The target is a protein-tyrosine-phosphatase from Leotiomycetes: MEEKKSAIRVIPDLYLSSFPNELDKKYTHVLNMCMTPHKALSHASHPPESLHLKLLDWDDITPYIPQILMYITTVLENPQNRVLVHCVLGVNRSAAAVIAYLCHRNGSNATTALEYLKGRKLDVQPSAMFLQQIDKYFGYKDTFEVDPMVAFHERLRKRKAGK

The starting binder is a 118-residue nanobody: QVQLVEYGGGSVQAGGYLRLSCVASGSTSSIIVTGWYRQAPGKERELVASISDGGTTLYADSVKGRFTISRDNAKNTVYLQMNSLKPEDTAVYYCAALVFGPGSQQYWGQGTQVTVSS

A model of the two together, with the target as the first chain:
Amino acid sequence: MEEKKSAIRVIPDLYLSSFPNELDKKYTHVLNMCMTPHKALSHASHPPESLHLKLLDWDDITPYIPQILMYITTVLENPQNRVLVHCVLGVNRSAAAVIAYLCHRNGSNATTALEYLKGRKLDVQPSAMFLQQIDKYFGYKDTFEVDPMVAFHERLRKRKAGK
Amino acid sequence: QVQLVEYGGGSVQAGGYLRLSCVASGSTSSIIVTGWYRQAPGKERELVASISDGGTTLYADSVKGRFTISRDNAKNTVYLQMNSLKPEDTAVYYCAALVFGPGSQQYWGQGTQVTVSS
Repeated sequence: MEEKKSAIRVIPDLYLSSFPNELDKKYTHVLNMCMTPHKALSHASHPPESLHLKLLDWDDITPYIPQILMYITTVLENPQNRVLVHCVLGVNRSAAAVIAYLCHRNGSNATTALEYLKGRKLDVQPSAMFLQQIDKYFGYKDTFEVDPMVAFHERLRKRKAGK
Repeated sequence: QVQLVEYGGGSVQAGGYLRLSCVASGSTSSIIVTGWYRQAPGKERELVASISDGGTTLYADSVKGRFTISRDNAKNTVYLQMNSLKPEDTAVYYCAALVFGPGSQQYWGQGTQVTVSS
């Protein structure tokens, strides 16, 4: 079954999976990145808080990056929380959302975040288009020449000032 | 270095309305998203609505069609218009803002109580 291989811990309290048939009770929060809603959650005795971002594989993720960042950051501020990020197969849309979060948290470009993520969930395969959209949003370039956090701050500052 | 102050909480009867304000001060140009969260007693804090610096809005399913988030950039203020209030909307409402910087810089207001009586 696809679900036996899909739920992987990316960092403490942050998980990535395919569409779960049954949601593990440990999750306090769910970020659903696909069109299909969780119908069974309405009957759970202890349903998680959920956010549904209806995204298709060919959609632009850029407008949603700030909300993805805020949602995951907020959940992880409480160490009792556990968030599952998923889509249908757990390899593209949800992987891209996690990559965007890692880029923000670590000041790394999308390729570096992807390499980390593949070390946790081997089958992730976010589209080149999503990776480019994420890098463009953060304004990253080669980190060998500049401290990633300095470059990230400078790109963000320029974006806010120069729009 | 962002400070957030919420205004507009209070008590209303079911079916009523309230408008919350979140006024930001400090380094506000670095805010990329502002959101309203709420926490009822014994429950986890939950997202109600958010608005990005690009104007993209997002709502929890439980408030869609009843609540509206908006921004007045000249006043550094984000609003939450809450219509058709229900007793289940009773909670402390918190404003939150995410700023880019080392280690995910998220800021919170102190919260404002909203009580909806039947």

The site is largely helical, centered on the target's P66, Q67, M70 and T74, with strand residues E49, L51 and L53 on one flank and aromatic Y137 and F138 on another. The nanobody meets it with its three variable loops, CDR1 to CDR3, and part of its framework. All structures and binding outcomes here are computer predictions, not measurements. Each design is made from, and compared with, the best one so far, called the template.

What happens with T57->Y in CDR2? The design ranks far lower. The threonine only grazes the target's Q67, and with tyrosine the binder has no reliable placement. A large ring may be hard to accommodate here, though so faint a contact explains little.

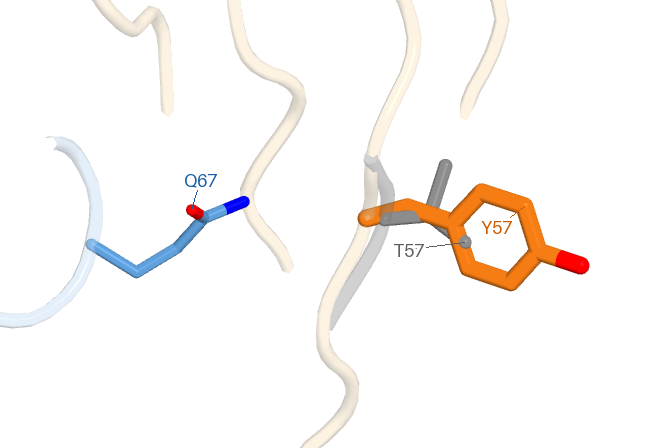
T57->Y is laid onto the template's pose near target Q67, with the old side chain gray, the new one orange and the target blue. Here and below, any dashes link polar atoms that lie close in one sampled model; some don't hold up in repeat predictions, and the text doesn't count them.

How does Q106->W fare in CDR3? It is computed to be strongly unfavorable. The glutamine hydrogen-bonds to the target's T74, whereas the tryptophan design cannot be placed with confidence. Trading a flexible polar group for a broad ring plausibly costs that bond and crowds the helix.

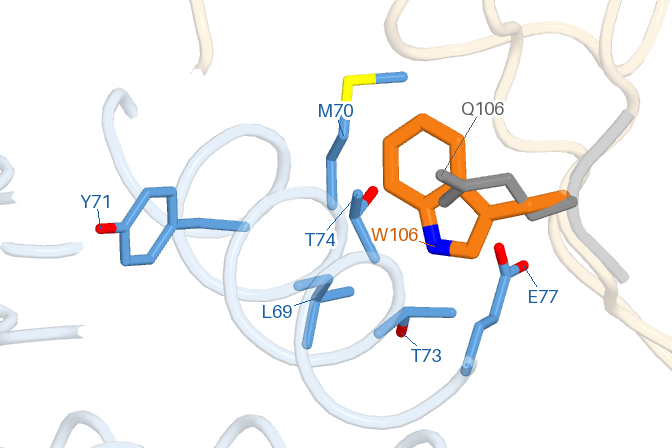
Q106->W is overlaid on the template's pose beside target T73, T74 and E77.

What about S52->R + A97->G? The pair ranks far lower, with no dependable pose. In the template, S52 in CDR2 rests on the target's P66, and A97 in CDR3 brushes its M70. Arginine could be too long, or glycine could loosen the loop's base, but their effects cannot be separated.

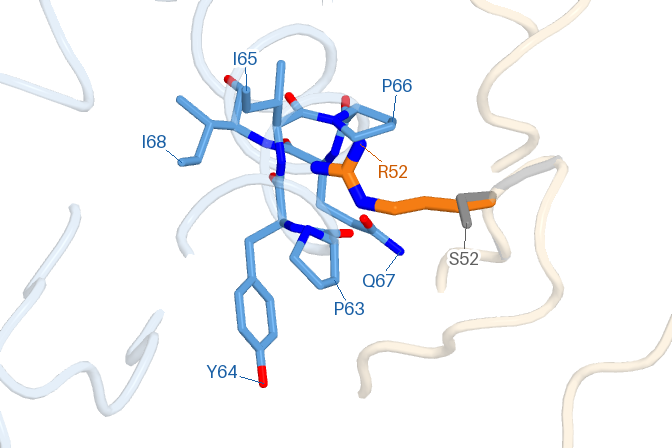
S52->R is shown on the template's pose near target Y64, P66 and Q67.

Does adding a hydroxyl with F100->Y matter? The ranking is about the same, so the template stays. In CDR3, F100 lies against the target's Y137, F138, F152 and L156. Tyrosine keeps only F138, while binder Q106 gains packing on target M70, which may offset the loss.

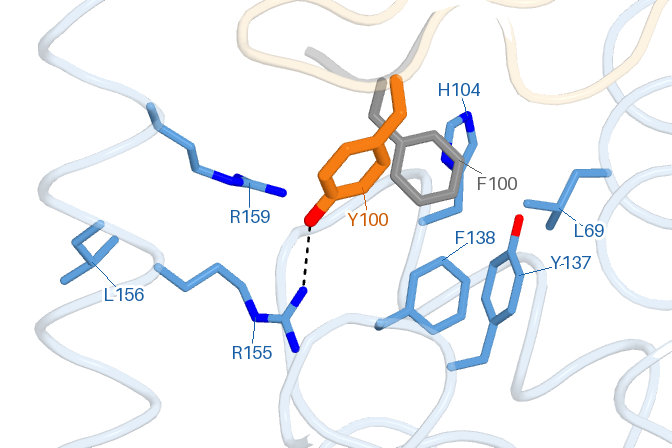
F100->Y appears with target Y137, F138 and L156.

And F100->L at the same spot? This ranks higher and becomes the template. Leucine packs against the target's F138 and K141, and the backbone of binder L47 gains a hydrogen bond to target E49. Although several of the ring's contacts go, a more compact hydrophobic group may let the whole binder settle better.

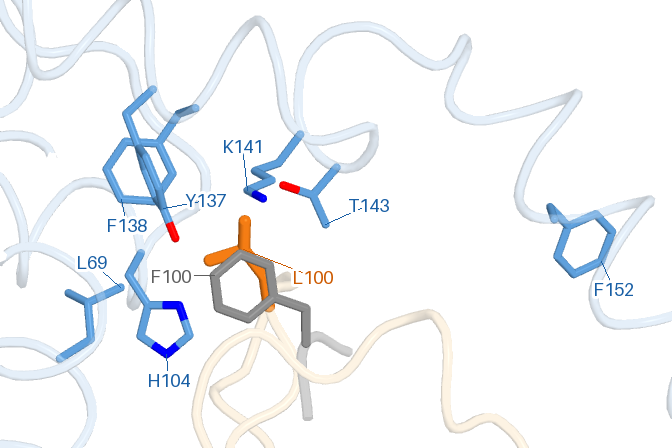
F100->L appears with target Y137, F138 and K141.

What does D53->F do in CDR2? The mutation is computed to be very unfavorable. The aspartate forms a salt bridge with the target's K141, which phenylalanine cannot make, and no convincing pose emerges. Either the lost charge or the added bulk could be responsible.

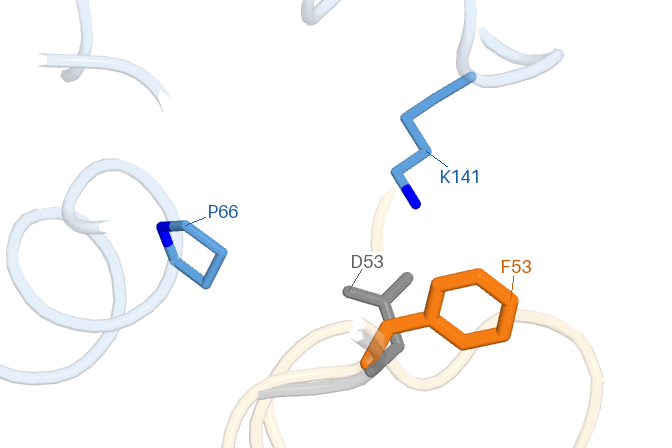
D53->F is laid onto the template's pose beside target P66 and K141.

How about exchanging polar side chains with T56->Q? The design falls far below the template, and its placement is uncertain. This CDR2 threonine nestles against the target's P63 and Y64 while its backbone hydrogen-bonds to Q67. Such a close approach may suit a short side chain better than a long, flexible one.

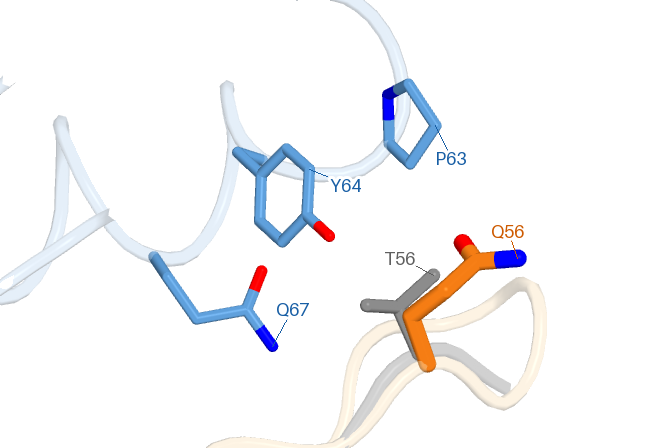
T56->Q is overlaid on the template's pose with target P63, Y64 and Q67.

What comes of L100->A? It ranks lower. Leucine's packing against target F138 and K141 gives way to no lasting contact, and binder L47 loses its bond to target E49. Alanine seems too short to reach a patch that leucine and both aromatic residues can touch.

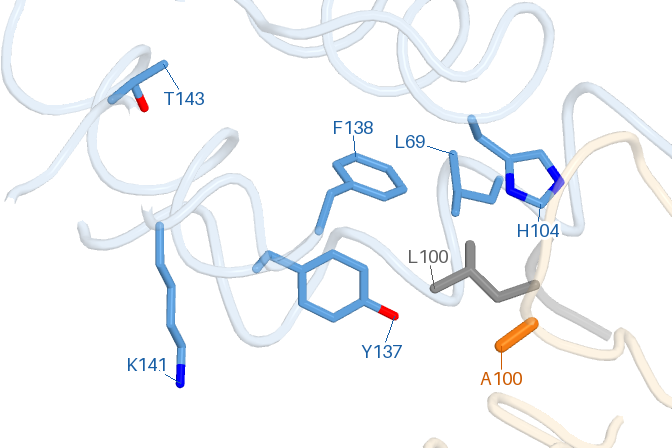
L100->A is shown near target Y137, F138 and K141.

Where does L58->I + G101->R land? It is computed to be favorable, and both mutations enter the template. In CDR2, isoleucine keeps leucine's contacts with the target's L51, L53 and Q67. In CDR3, arginine just reaches target H104, where glycine had no stable partner. Binder L47 loses its bond to target E49. These contacts do not explain the gain, and neither mutation can be credited alone.

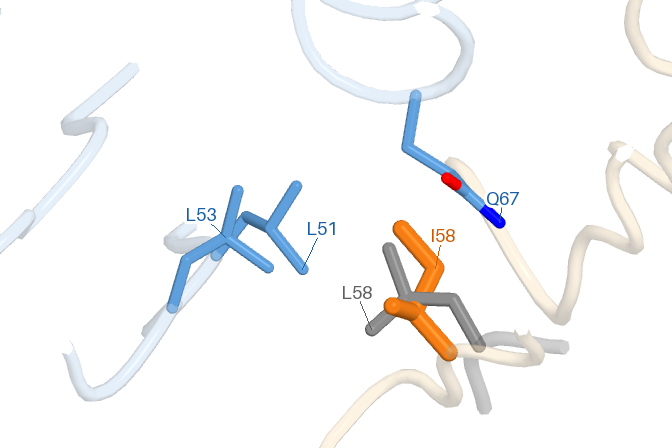
L58->I appears with target L51, L53 and Q67.

What is the effect of G35->S + R101->L? The design ranks far lower. Position 35 in CDR1 trades a light touch on target M70 for one on P66, and L101 has no steady contact in place of arginine's brush with target H104. The binder shifts, and its Y37 loses both packing on target M70 and a hydrogen bond to T74. That disturbance at the center may be the cost, whichever mutation causes it.

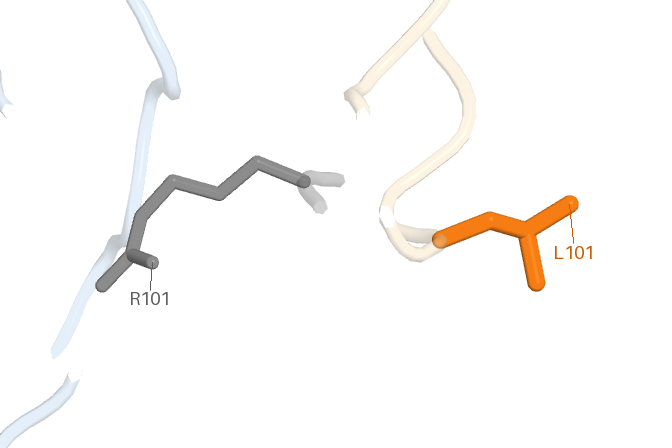
R101->L is shown with the template laid onto the new pose and no target residue near enough to draw.

Do the conservative swaps R101->K + S104->T change anything? The result is essentially level, and neither is kept. Lysine skims the target's H104 as arginine did. Binder position 104 goes from a light touch to a backbone hydrogen bond with that histidine, but binder L98 loses its packing on target M70, so the changes may cancel.

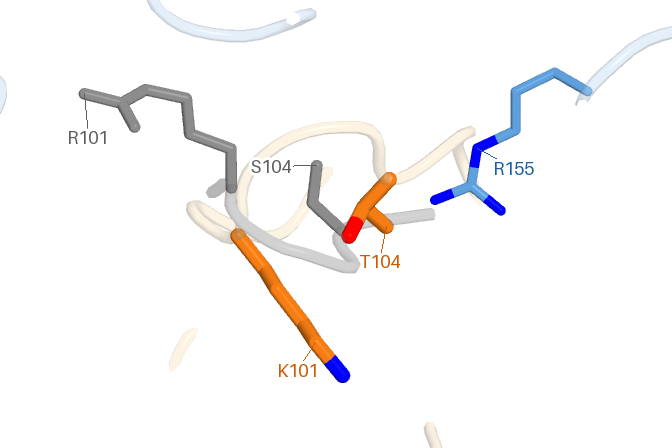
R101->K + S104->T appears near target R155, with the template laid onto the new pose.

How does CDR1 respond to I32->Y? The mutation is computed to be strongly unfavorable. Isoleucine sits against the target's P66, while tyrosine makes only glancing contact with P66 and Y137. The proline's nonpolar ring appears better matched by the branched aliphatic side chain, and a larger residue need not pack more closely.

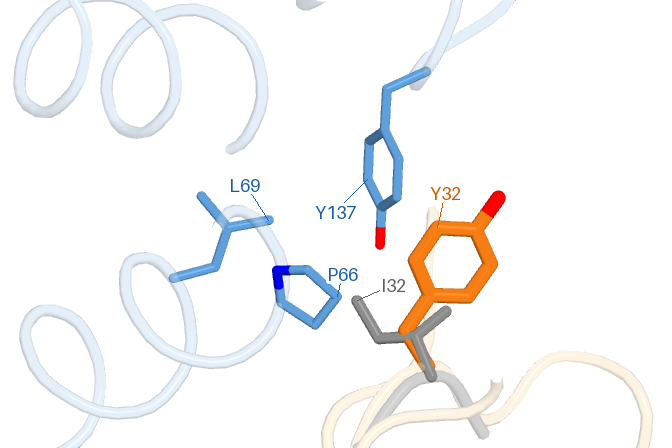
I32->Y is shown with target P66, L69 and Y137.

What follows from Q106->P? It ranks higher and is carried forward. Glutamine packed on target T73 and hydrogen-bonded to T74, whereas proline lies across T73, T74 and E77. Its compact ring may fit the helix surface while stiffening CDR3.

Elsewhere, hydrogen bonds form from binder L47, S50 and T56 to target E49, Q67 and the P63 backbone, respectively. Binder Y37 loses its bond to target T74, but binder E46 no longer sits near the like-charged target E49. The benefit may therefore be spread across the interface.

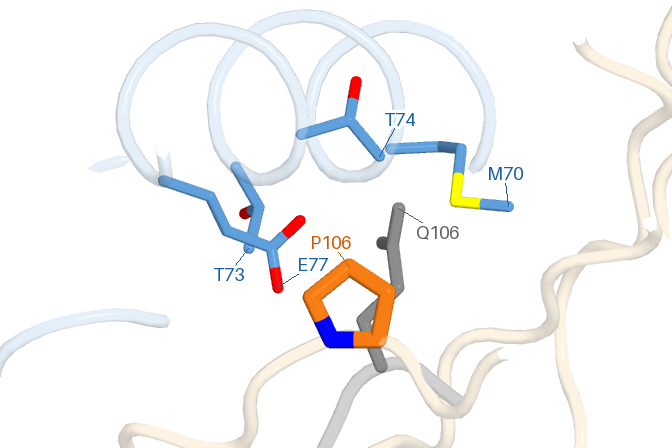
Q106->P appears with target M70, T73, T74 and E77.

How does T56->L + P106->Y compare? It ranks far below the template. Leucine packs against target P63 and Y64 and keeps the backbone bond to Q67, but lacks the hydroxyl that bonded to P63. Tyrosine gains a hydrogen bond to target E77 while giving up packing on T74. Binder L47, S50 and S104 also lose interactions with target Y71, Q67 and H104. The blame cannot be divided, though larger residues fared badly at both positions earlier.

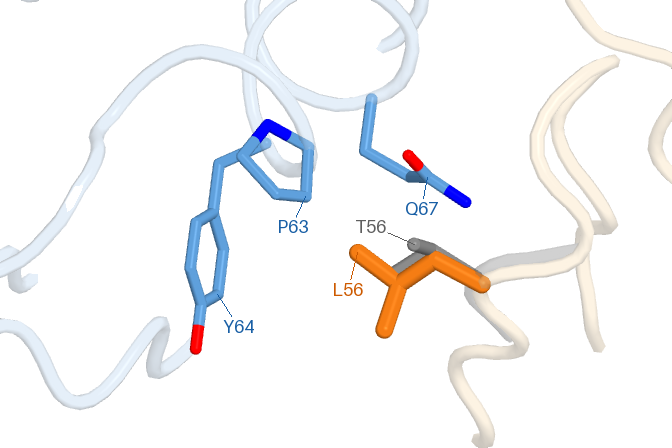
T56->L is shown beside target P63, Y64 and Q67.

What about G35->L + I58->T? This combination is computed to be highly unfavorable, and the binder adopts a different pose. Leucine packs on target M70, which glycine hardly reached, while binder position 58 leaves target L51 and Q67 for T62, P63 and P66. Added bulk at 35 may displace the binder, or polar threonine may be a poorer partner for target L51.

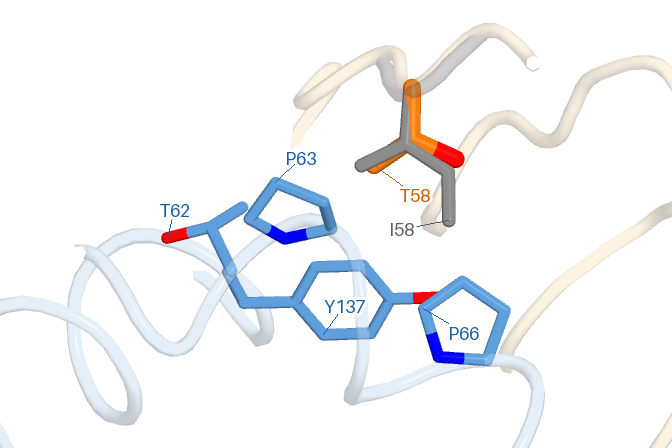
I58->T appears near target T62, P63 and P66, with the template laid onto the new pose.

Does removing a CDR1 side chain with T34->G register? The ranking hardly moves, and the template is unchanged. Both residues only graze the target's M70, suggesting that this side chain adds little to the interface. Binder Y37 regains its hydrogen bond to target T74 without a clear benefit.

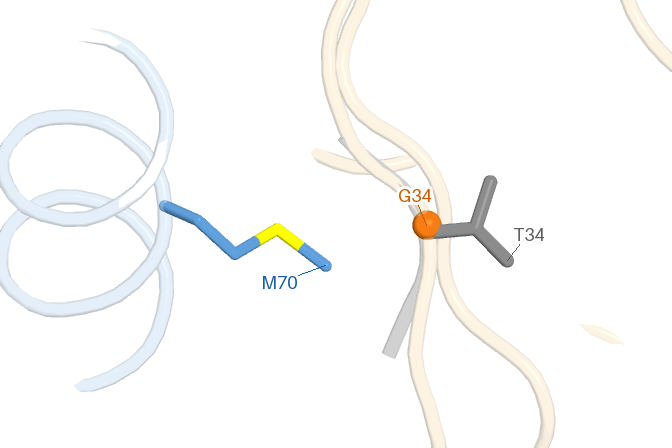
T34->G is shown with target M70.

What does D53->P bring? It ranks lower. In this template the aspartate merely brushes target P66, so the earlier salt bridge cannot explain the drop. Proline makes no persistent contact, and binder L47 and L100 lose packing on target Y71 and Y137, respectively. Its constrained backbone may reshape CDR2 and unsettle the fit.

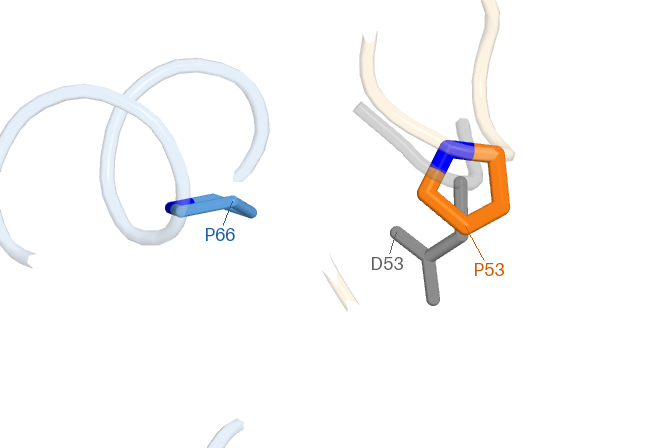
D53->P is shown beside target P66.

The best design carries L58->I + F100->L + G101->R + Q106->P, ranks far higher than the start and has a confidently predicted interface: QVQLVEYGGGSVQAGGYLRLSCVASGSTSSIIVTGWYRQAPGKERELVASISDGGTTIYADSVKGRFTISRDNAKNTVYLQMNSLKPEDTAVYYCAALVLRPGSQPYWGQGTQVTVSS

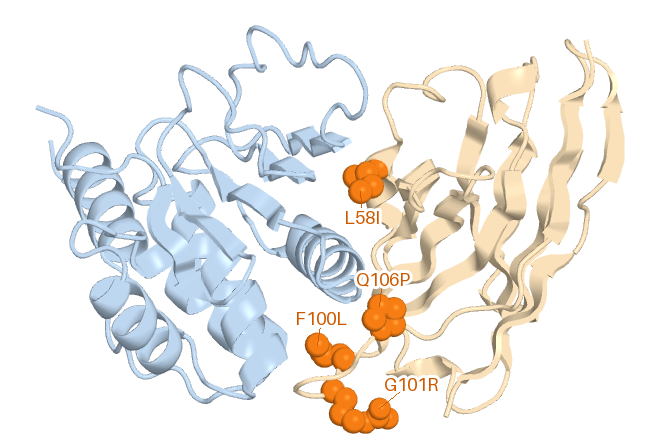
The final complex has the target in pale blue, the binder in pale orange and the mutated side chains as orange spheres.

Against this target, the predictions favor a close, largely nonpolar cover for the helical surface. Binder I32, V33 and S52 meet target P66, while binder V33, Y37 and L98 cover target M70, and binder Y37 and W108 lie on target T74. Of these, only positions 32 and 52 were varied. In CDR3, the preferred residues are a medium-sized leucine at 100, against target Y137 and F138, and a compact proline at 106, against target T73, T74 and E77. In CDR2, threonine at 56 offers a short side chain that can hydrogen-bond to the backbone of target P63, and aspartate outranks both alternatives at 53. Hydrophobic I58, facing target L51, and basic R101 are favored as a pair.

The predictions disfavor aromatic replacements at binder positions 32, 53, 57 and 106, longer side chains at 56, proline at 53 and trimming 100 to alanine. Keeping 35 and 52 small also looks prudent, although that evidence comes only from paired mutations.